# Side-chain changes in a minibinder against a fimbria/pilus periplasmic chaperone

The target was a fimbria/pilus periplasmic chaperone from Enterobacterales: MKKTSIYTFFVLTLLNSEYSSAAIALDRTRAIYEEGTKAISLKISNESNQLPYLAQAWIEDENFNKVTKPLLITPPIQRIEPGSKSMIRISSLPEVKDLPQDRETLFYFNLREIPPRSDKPNIMQIALQTRIKLFYRPSSIMTDSGKPWQNKLILTKEKNGYTVENPTGYYITIPDIQSYN

The starting design was a 75-residue minibinder: ELEEIYKLNPKIYKKAEKQITAQTGMTIEELAKEYEGFAEQIIELIEFLDENDDEDYDYKVKVKVNKKGKEEEEE

Backbone model:
């Protein structure tokens, strides 16, 4: 069975649907909180063009117990209008100093969508809860690449083109960027 | 339909159905026959999960029944 056939059927079925599932999308499949960072922001979006959804977020420890320290979620619940985007912030509390400083500590970030109430009789609503790994990384174990290195590429103009440099010593030449003067 | 969406990703379909059956006591096919729009929600859900099929991406499917024409209050 081809994906194209499935997507075509799916699109036609949903053009005027009042029913939606898996509406709140998260921008990543793991999160890293580095010590010293004031906060990290996780982007979320309501993929429904028709219905507002509530987005509920919380953190669990490695044993799947809900915790409110040493990392804090803001806001714990929010309404996201159809087709809109928002953010969830994770910040640290002083208790992060009580975590091991020689290794990462594993937490889980959870995001649960809550669909709006329906006035229709005899319906069943589906909602998705997402769980991703959330690592607290102490500064003592950070590498030189503790920040996304892709955003640190350096573009250098040369006589006959450009050179893209990665600060880790890699040369990358941008294709089709040449001077013909 | 449901047969086509099952073939798209049988692993995800079975995982979602197991969670739904544990909550409702009914299979996806049974629920699709009883509840208007349920099949469409499943199709959308499986398409979404297939697009986000990542080893680090974990999920739980939650279901809520509204049989009175008004939303039931969750506990």
């Amino acid at each position: 069975m081809k994906k194209t056939s499935i997507y075509t059927f799916f699109v036609l079925t949903l053009l005027n649907s009042e029913y939606s599932s898996a509406a709140i999308a998260l921008d990543r499949t793991r999160a890293i909180y580095e010590e010293g960072t004031k906060a990290i922001s996780l982007k979320i979006s309501n993929e429904s063009n028709q219905l507002p959804y509530l987005a509920q977020a919380w953190i669990e420890d490695e044993n799947f117990n809900k915790v409110t320290k040493p990392l804090l979620i803001t806001p714990p619940i929010q309404r996201i209008e159809p087709g809109s985007k928002s953010m969830i912030r994770i910040s640290s509390l002083p208790e992060v100093k009580d975590l091991p400083q020689d290794r990462e500590t594993l937490f889980y970030f959870n995001l649960r969508e809550i669909p709006p109430r329906s006035d229709k009789p005899n319906i069943m609503q589906i909602a998705l809860q997402t769980r991703i790994k959330l690592f607290y990384r102490p500064s003592s174990i950070m590498t030189d690449s503790g920040k996304p290195w892709q955003n640190k590429l350096i573009l250098t103009k040369e006589k006959n083109g450009y050179t893209v440099e990665n600060p880790t010593g890699y040369y990358i030449t941008i294709p089709d960027i040449q001077s013909y003067n | 339909e449901l047969e086509e969406i099952y073939k798209l990703n049988p692993k995800i379909y079975k995982k979602a159905e197991k969670q739904i059956t544990a909550q409702t006591g009914m299979t996806i096919e049974e629920l699709a026959k009883e509840y208007e729009g349920f099949a469409e929600q499943i199709i959308e859900l499986i398409e979404f999960l297939d697009e986000n099929d990542d080893e680090d991406y974990d999920y739980k499917v939650k279901v809520k029944v509204n049989k009175k024409g008004k939303e039931e209050e969750e506990e």

The binder's first strand paired with the target strand running from Ile123 to Arg131, while its fourth helix lay against target Met124, Ile126, Leu128 and the segment from Tyr19 to Ala25. All structures and binding effects described here were computed rather than measured, and may be mistaken. Each variant was compared with its parent, the best design up to that point.

## Gln41→Tyr/Glu71→Ser

Binder Gln41, in the fourth helix, hydrogen-bonded to the backbone of target Met124 and Ile126, and Glu71, in the second strand, touched target Arg117. The variant was predicted to underperform the parent by a wide margin. It could not be placed reliably on the target, so contacts offered no explanation.

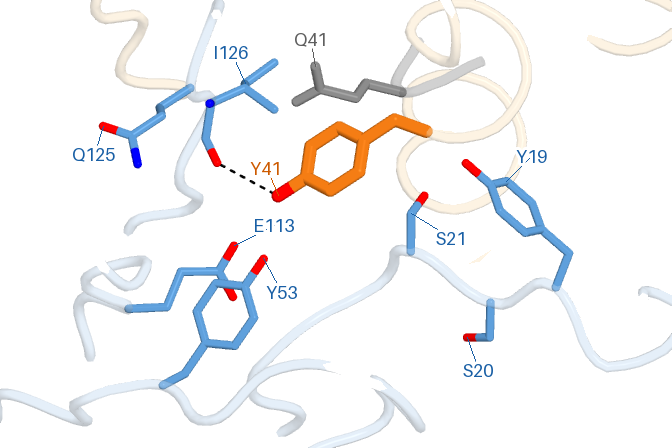
Gln41→Tyr, with the old side chain gray, the new one orange, and target residues including Tyr19 and Ile126 blue. In every panel, a dashed line is a polar contact in that particular model; the text counts only contacts that most of the models share.

## Tyr35→Glu/Glu36→Arg

In a binder loop, Tyr35 rested against target Asn122, Ile123 and Met124, while Glu36 grazed target Tyr19 and Asn122. The changes gave a poorer predicted binder. Glu35 reached only Met124, which also lost its contact with binder Thr24. Removing the ring plausibly contributed, although neither change was isolated.

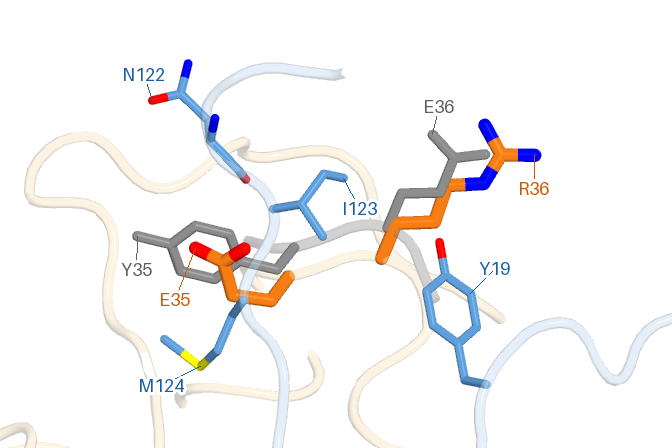
Tyr35→Glu/Glu36→Arg beside target Tyr19, Asn122, Ile123 and Met124.

## Tyr35→Phe/Ile43→Val

This variant removed the hydroxyl from binder Tyr35 and shortened Ile43, a fourth-helix residue without steady target contact. The target was expected to find it a comparable partner. Phe35 touched the same residues as tyrosine, suggesting that the hydroxyl was dispensable. The parent was retained.

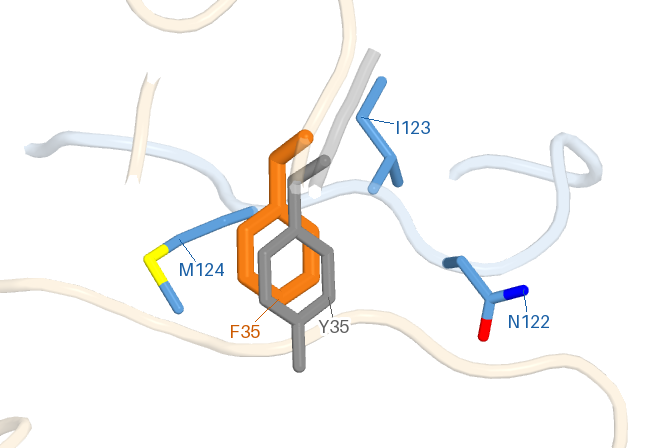
Tyr35→Phe beside target Asn122, Ile123 and Met124.

## Glu47→Ser/Glu51→Asn

Neither glutamate, both in the binder's fourth helix, had a lasting target contact. Replacing them preserved modelled binding. The new residues were equally uninvolved and were not kept.

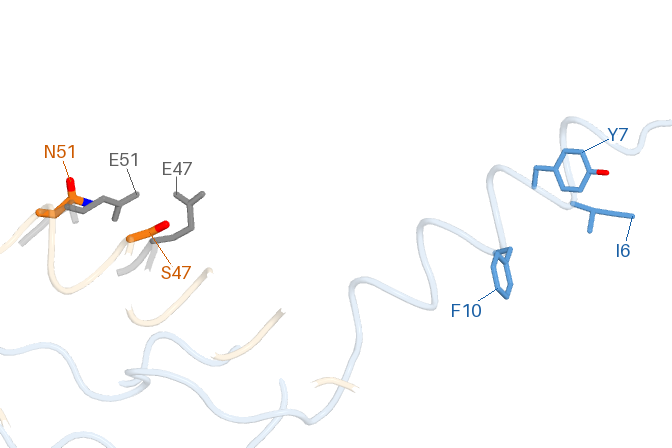
Glu47→Ser/Glu51→Asn with target Ile6, Tyr7 and Phe10.

## Glu4→Trp/Asn66→Val

Binder Glu4, in the first helix, lay outside the interface, whereas Asn66, in the first strand, hydrogen-bonded to the backbone of target Ser118, Asn122 and Ile123. The computed outlook was neutral, and the parent stood. Trp4 remained uninvolved, and Val66 kept only the Ile123 bond while packing against that residue, perhaps offsetting the losses.

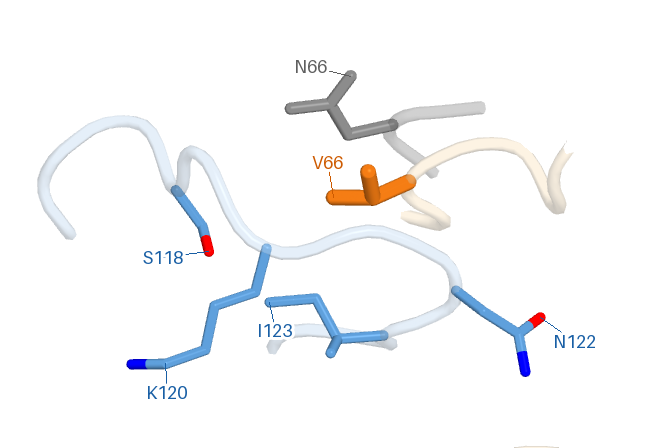
Asn66→Val with target Ser118, Asn122 and Ile123.

## Glu74→Trp

Glu74, in the binder's C-terminal loop, had no persistent target contact. The tryptophan variant showed better predicted binding and became the parent. Trp74 lay against target Pro115, Gln125, Ile126 and Ala127, and binder Glu36 gained a hydrogen bond to target Tyr19. The broad indole probably buried surface that a flexible, charged glutamate had left exposed.

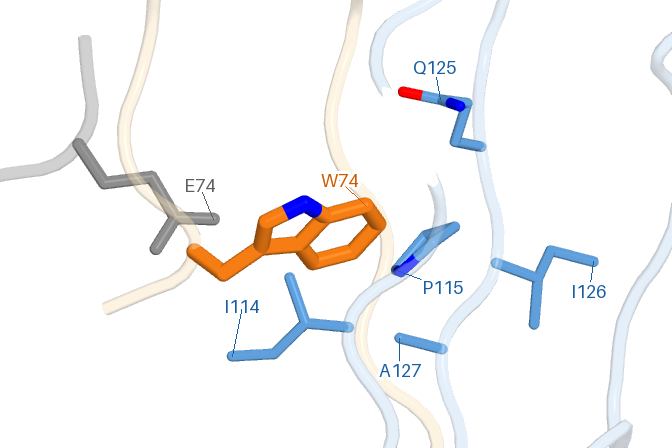
Glu74→Trp near target Pro115, Gln125 and Ala127, with the old binder overlaid on the new pose.

## Gln41→Tyr/Tyr57→Lys

The change at binder Gln41 was repeated alongside one at loop residue Tyr57, which touched target Thr29 and hydrogen-bonded to Thr130. The resulting binder fell far below the parent in the predictions. Tyr41 lost the bond to target Met124 and the contacts from Tyr19 to Ser21, while Lys57 kept its packing but lost the hydrogen bond. A bulky ring may have fitted poorly at position 41, though either change could have contributed.

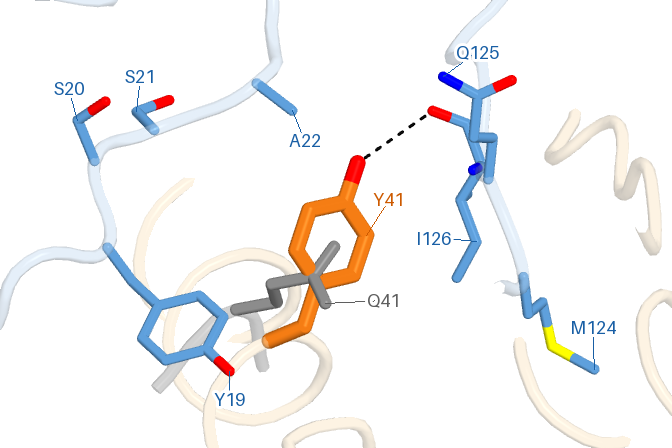
Gln41→Tyr among target Tyr19, Ser21, Met124 and Ile126.

## Tyr35→Met

Binder Tyr35, spanning target Asn122 to Met124, was here changed alone. Methionine made for a poorer binder in the model. It held Ile123 and Met124 but missed Asn122, and binder Glu36 let go of target Tyr19. Given the tolerance of phenylalanine, the position appeared to need a ring rather than hydrophobicity alone.

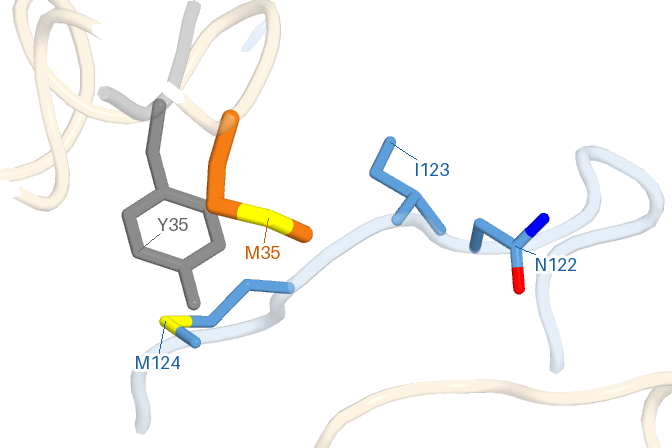
Tyr35→Met beside target Asn122, Ile123 and Met124.

## Lys60→Gln

Binder Lys60, in the first strand, paired with the backbone of target Gln129 and sat near the similarly charged Arg131. The target was predicted to bind this variant about as tightly, and the parent remained. Gln60 kept the pairing and removed the like charge, implying that the repulsion had cost little.

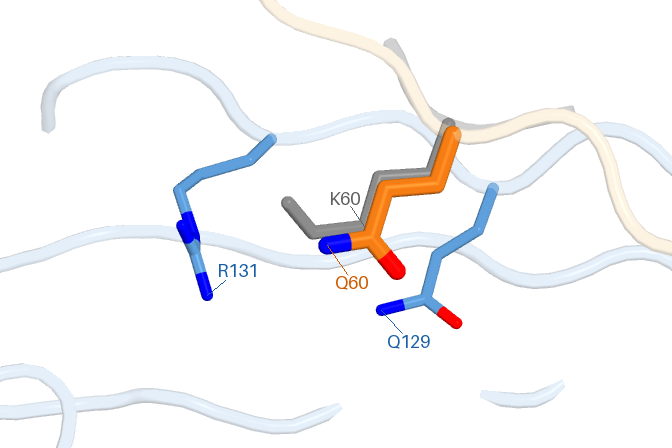
Lys60→Gln beside target Gln129 and Arg131.

## Phe38→Ser/Trp74→Tyr

Binder Phe38, in the fourth helix, covered target Met124 and Ile126, and Trp74 occupied the patch around target Pro115. Together the changes loosened predicted binding. Ser38 no longer reached Ile126, and Tyr74 found no stable contact. Both probably buried less nonpolar surface, but their shares could not be separated.

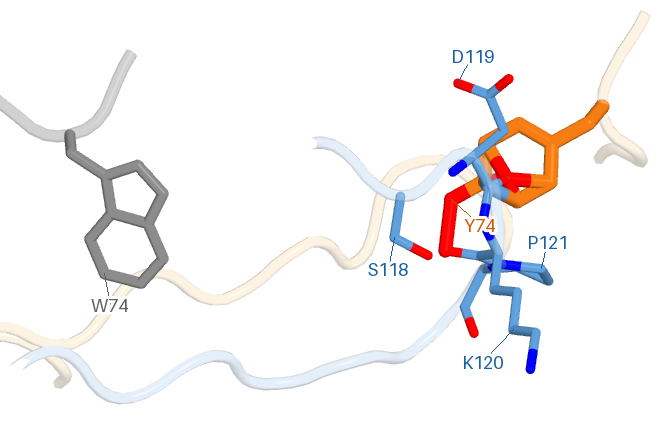
Trp74→Tyr with target Ser118 to Pro121, the old binder overlaid on the new pose.

## Glu44→Gln/Lys62→His

Binder Glu44, in the fourth helix, hydrogen-bonded to target Ser20 and Ser21, while Lys62, in the first strand, paired with target Ala127. The predicted outlook was positive, and both changes were carried forward. Gln44 bonded to the backbone of target Tyr19 and Ser21. His62 kept the pairing, touched target Arg112 and hydrogen-bonded to Gln129. An amide can donate hydrogen bonds that a carboxylate cannot, and a largely neutral histidine should tolerate a nearby arginine better than lysine does, so either may have helped.

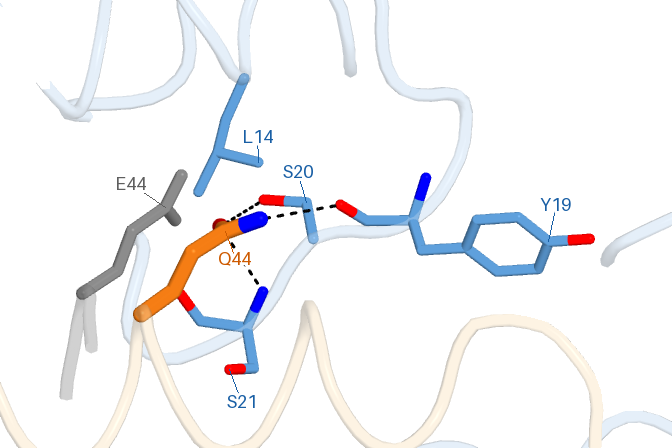
Glu44→Gln beside target Tyr19, Ser20 and Ser21.

## Tyr35→Asp/Phe48→Trp

Binder Tyr35 was changed together with Phe48, which projected from the fourth helix onto target Ala22, Ala25 and Leu128. The variant showed much poorer computed binding. Asp35 hydrogen-bonded to the backbone of target Met124 but abandoned Asn122 and Ile123, and Trp48 exchanged target Ala25 for Ser21. This was consistent with a need for a ring at position 35, although tryptophan's bulk may have added to the cost.

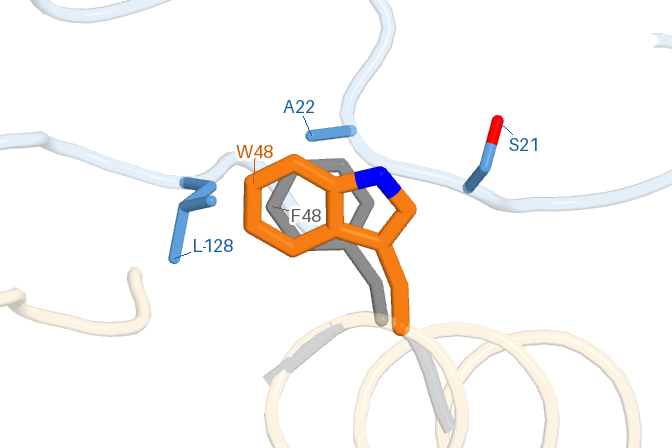
Phe48→Trp near target Ser21, Ala22 and Leu128, with the old binder overlaid on the new pose.

## Val61→Lys

Binder Val61, midway along the first strand, only brushed target Ile126, Ala127 and Leu128. The binder bearing lysine was predicted to underperform the parent severely. It adopted a different pose, in which Lys61 had no steady target contact. Valine favors strands and tolerates burial, so it may have supported the pairing in a way that a long, charged side chain could not.

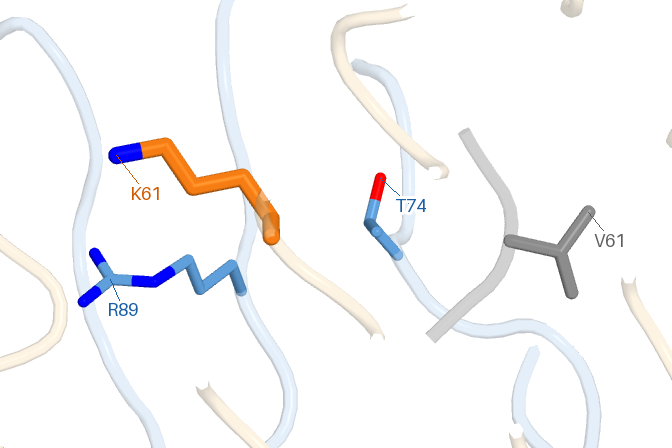
Val61→Lys with target Thr74 and Arg89, the old binder overlaid on the new pose.

## Gln41→Phe/Asn66→Ser

Binder Gln41 and Asn66 both hydrogen-bonded to the target backbone. Changing them produced a far poorer predicted binder. Phe41 retained the packing but none of the hydrogen bonds, and Ser66 kept its strand pairing but lost target Ser118. Because Val66 had given up Ser118 without evident cost, position 41 was the likelier cause.

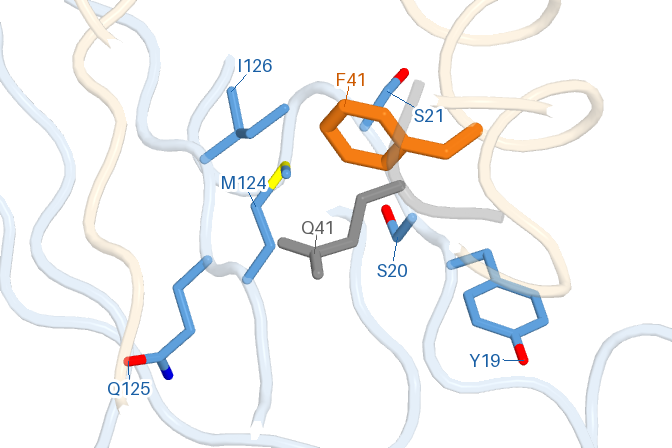
Gln41→Phe among target Tyr19, Ser21, Met124 and Ile126.

## Leu31→Ala/Ile42→Tyr

Binder Leu31, in the third helix, touched target Met124, and Ile42, in the fourth, touched target Ile126. The target was expected to find this variant a tighter partner, and it became the parent. Ala31 still met Met124, Tyr42 only grazed Ile126, and binder Asp54 regained a hydrogen bond to target Thr29 while several other contacts disappeared. The contacts did not explain the gain.

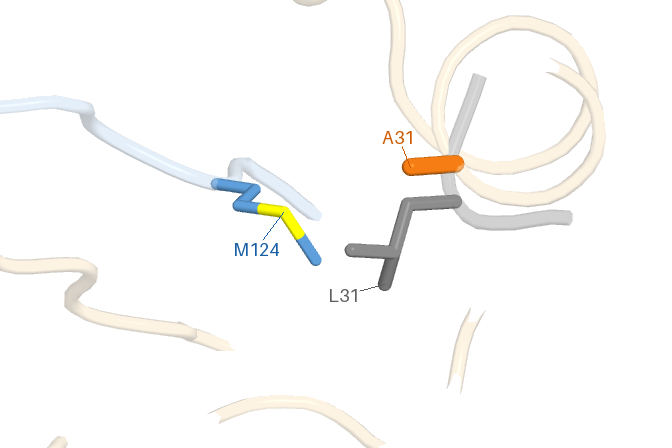
Leu31→Ala beside target Met124.

## Glu47→Gln/Lys64→Gln

Binder Glu47 lay outside the interface, and Lys64, in the first strand, paired with target Gln125. The changes left predicted binding essentially as it was and were not kept. Gln64 maintained the pairing, presumably because it involved only backbone atoms.

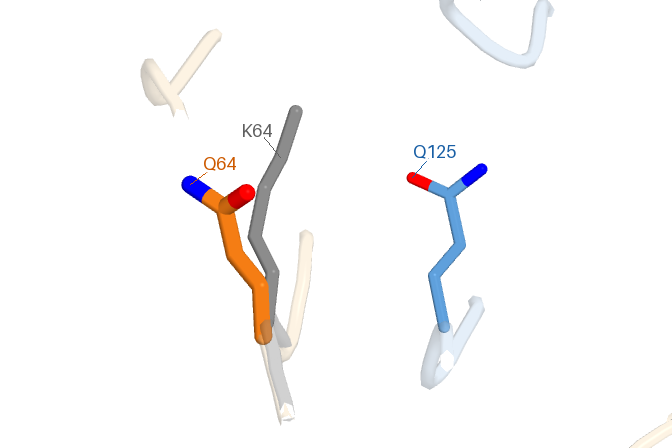
Lys64→Gln beside target Gln125.

## The resulting design

The best design combined Leu31→Ala/Ile42→Tyr/Glu44→Gln/Lys62→His/Glu74→Trp and was predicted to bind far better than the starting design, with a confidently modelled interface.

Its sequence was: ELEEIYKLNPKIYKKAEKQITAQTGMTIEEAAKEYEGFAEQYIQLIEFLDENDDEDYDYKVHVKVNKKGKEEEWE

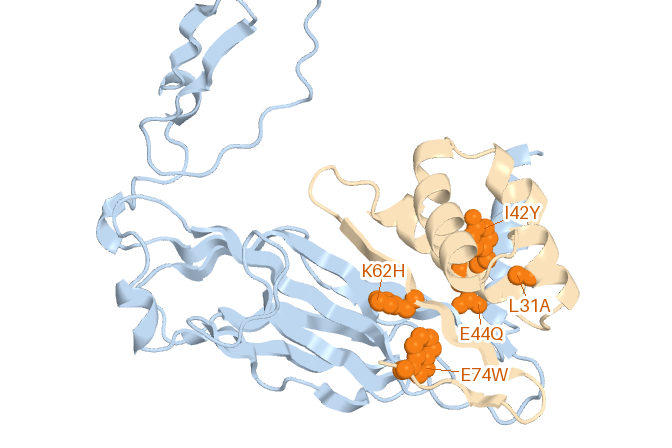
The final complex, with the target pale blue, the binder pale orange and the changed side chains as orange spheres.

The predictions favored a binder that paired residues 58 to 66 with the target strand and covered target Met124, Ile126 and Leu128 with nonpolar side chains such as its Phe38 and Phe48. Within the binder, they favored tyrosine or phenylalanine at 35, a glutamine at 41 to hydrogen-bond with the target backbone, valine at 61, and tryptophan at 74, the only gain traced to a single change. Gln44 with His62, and Ala31 with Tyr42, were supported only as pairs.

Binder positions 4, 43, 47 and 51 tolerated the changes tried, as did 60, 64 and, with valine, 66, where backbone pairing persisted. The predictions argued against a non-aromatic residue at 35, an aromatic one at 41 (tested only alongside other changes), shrinking 38 and 74 together, and lysine at 61, however slight that position's contacts appeared.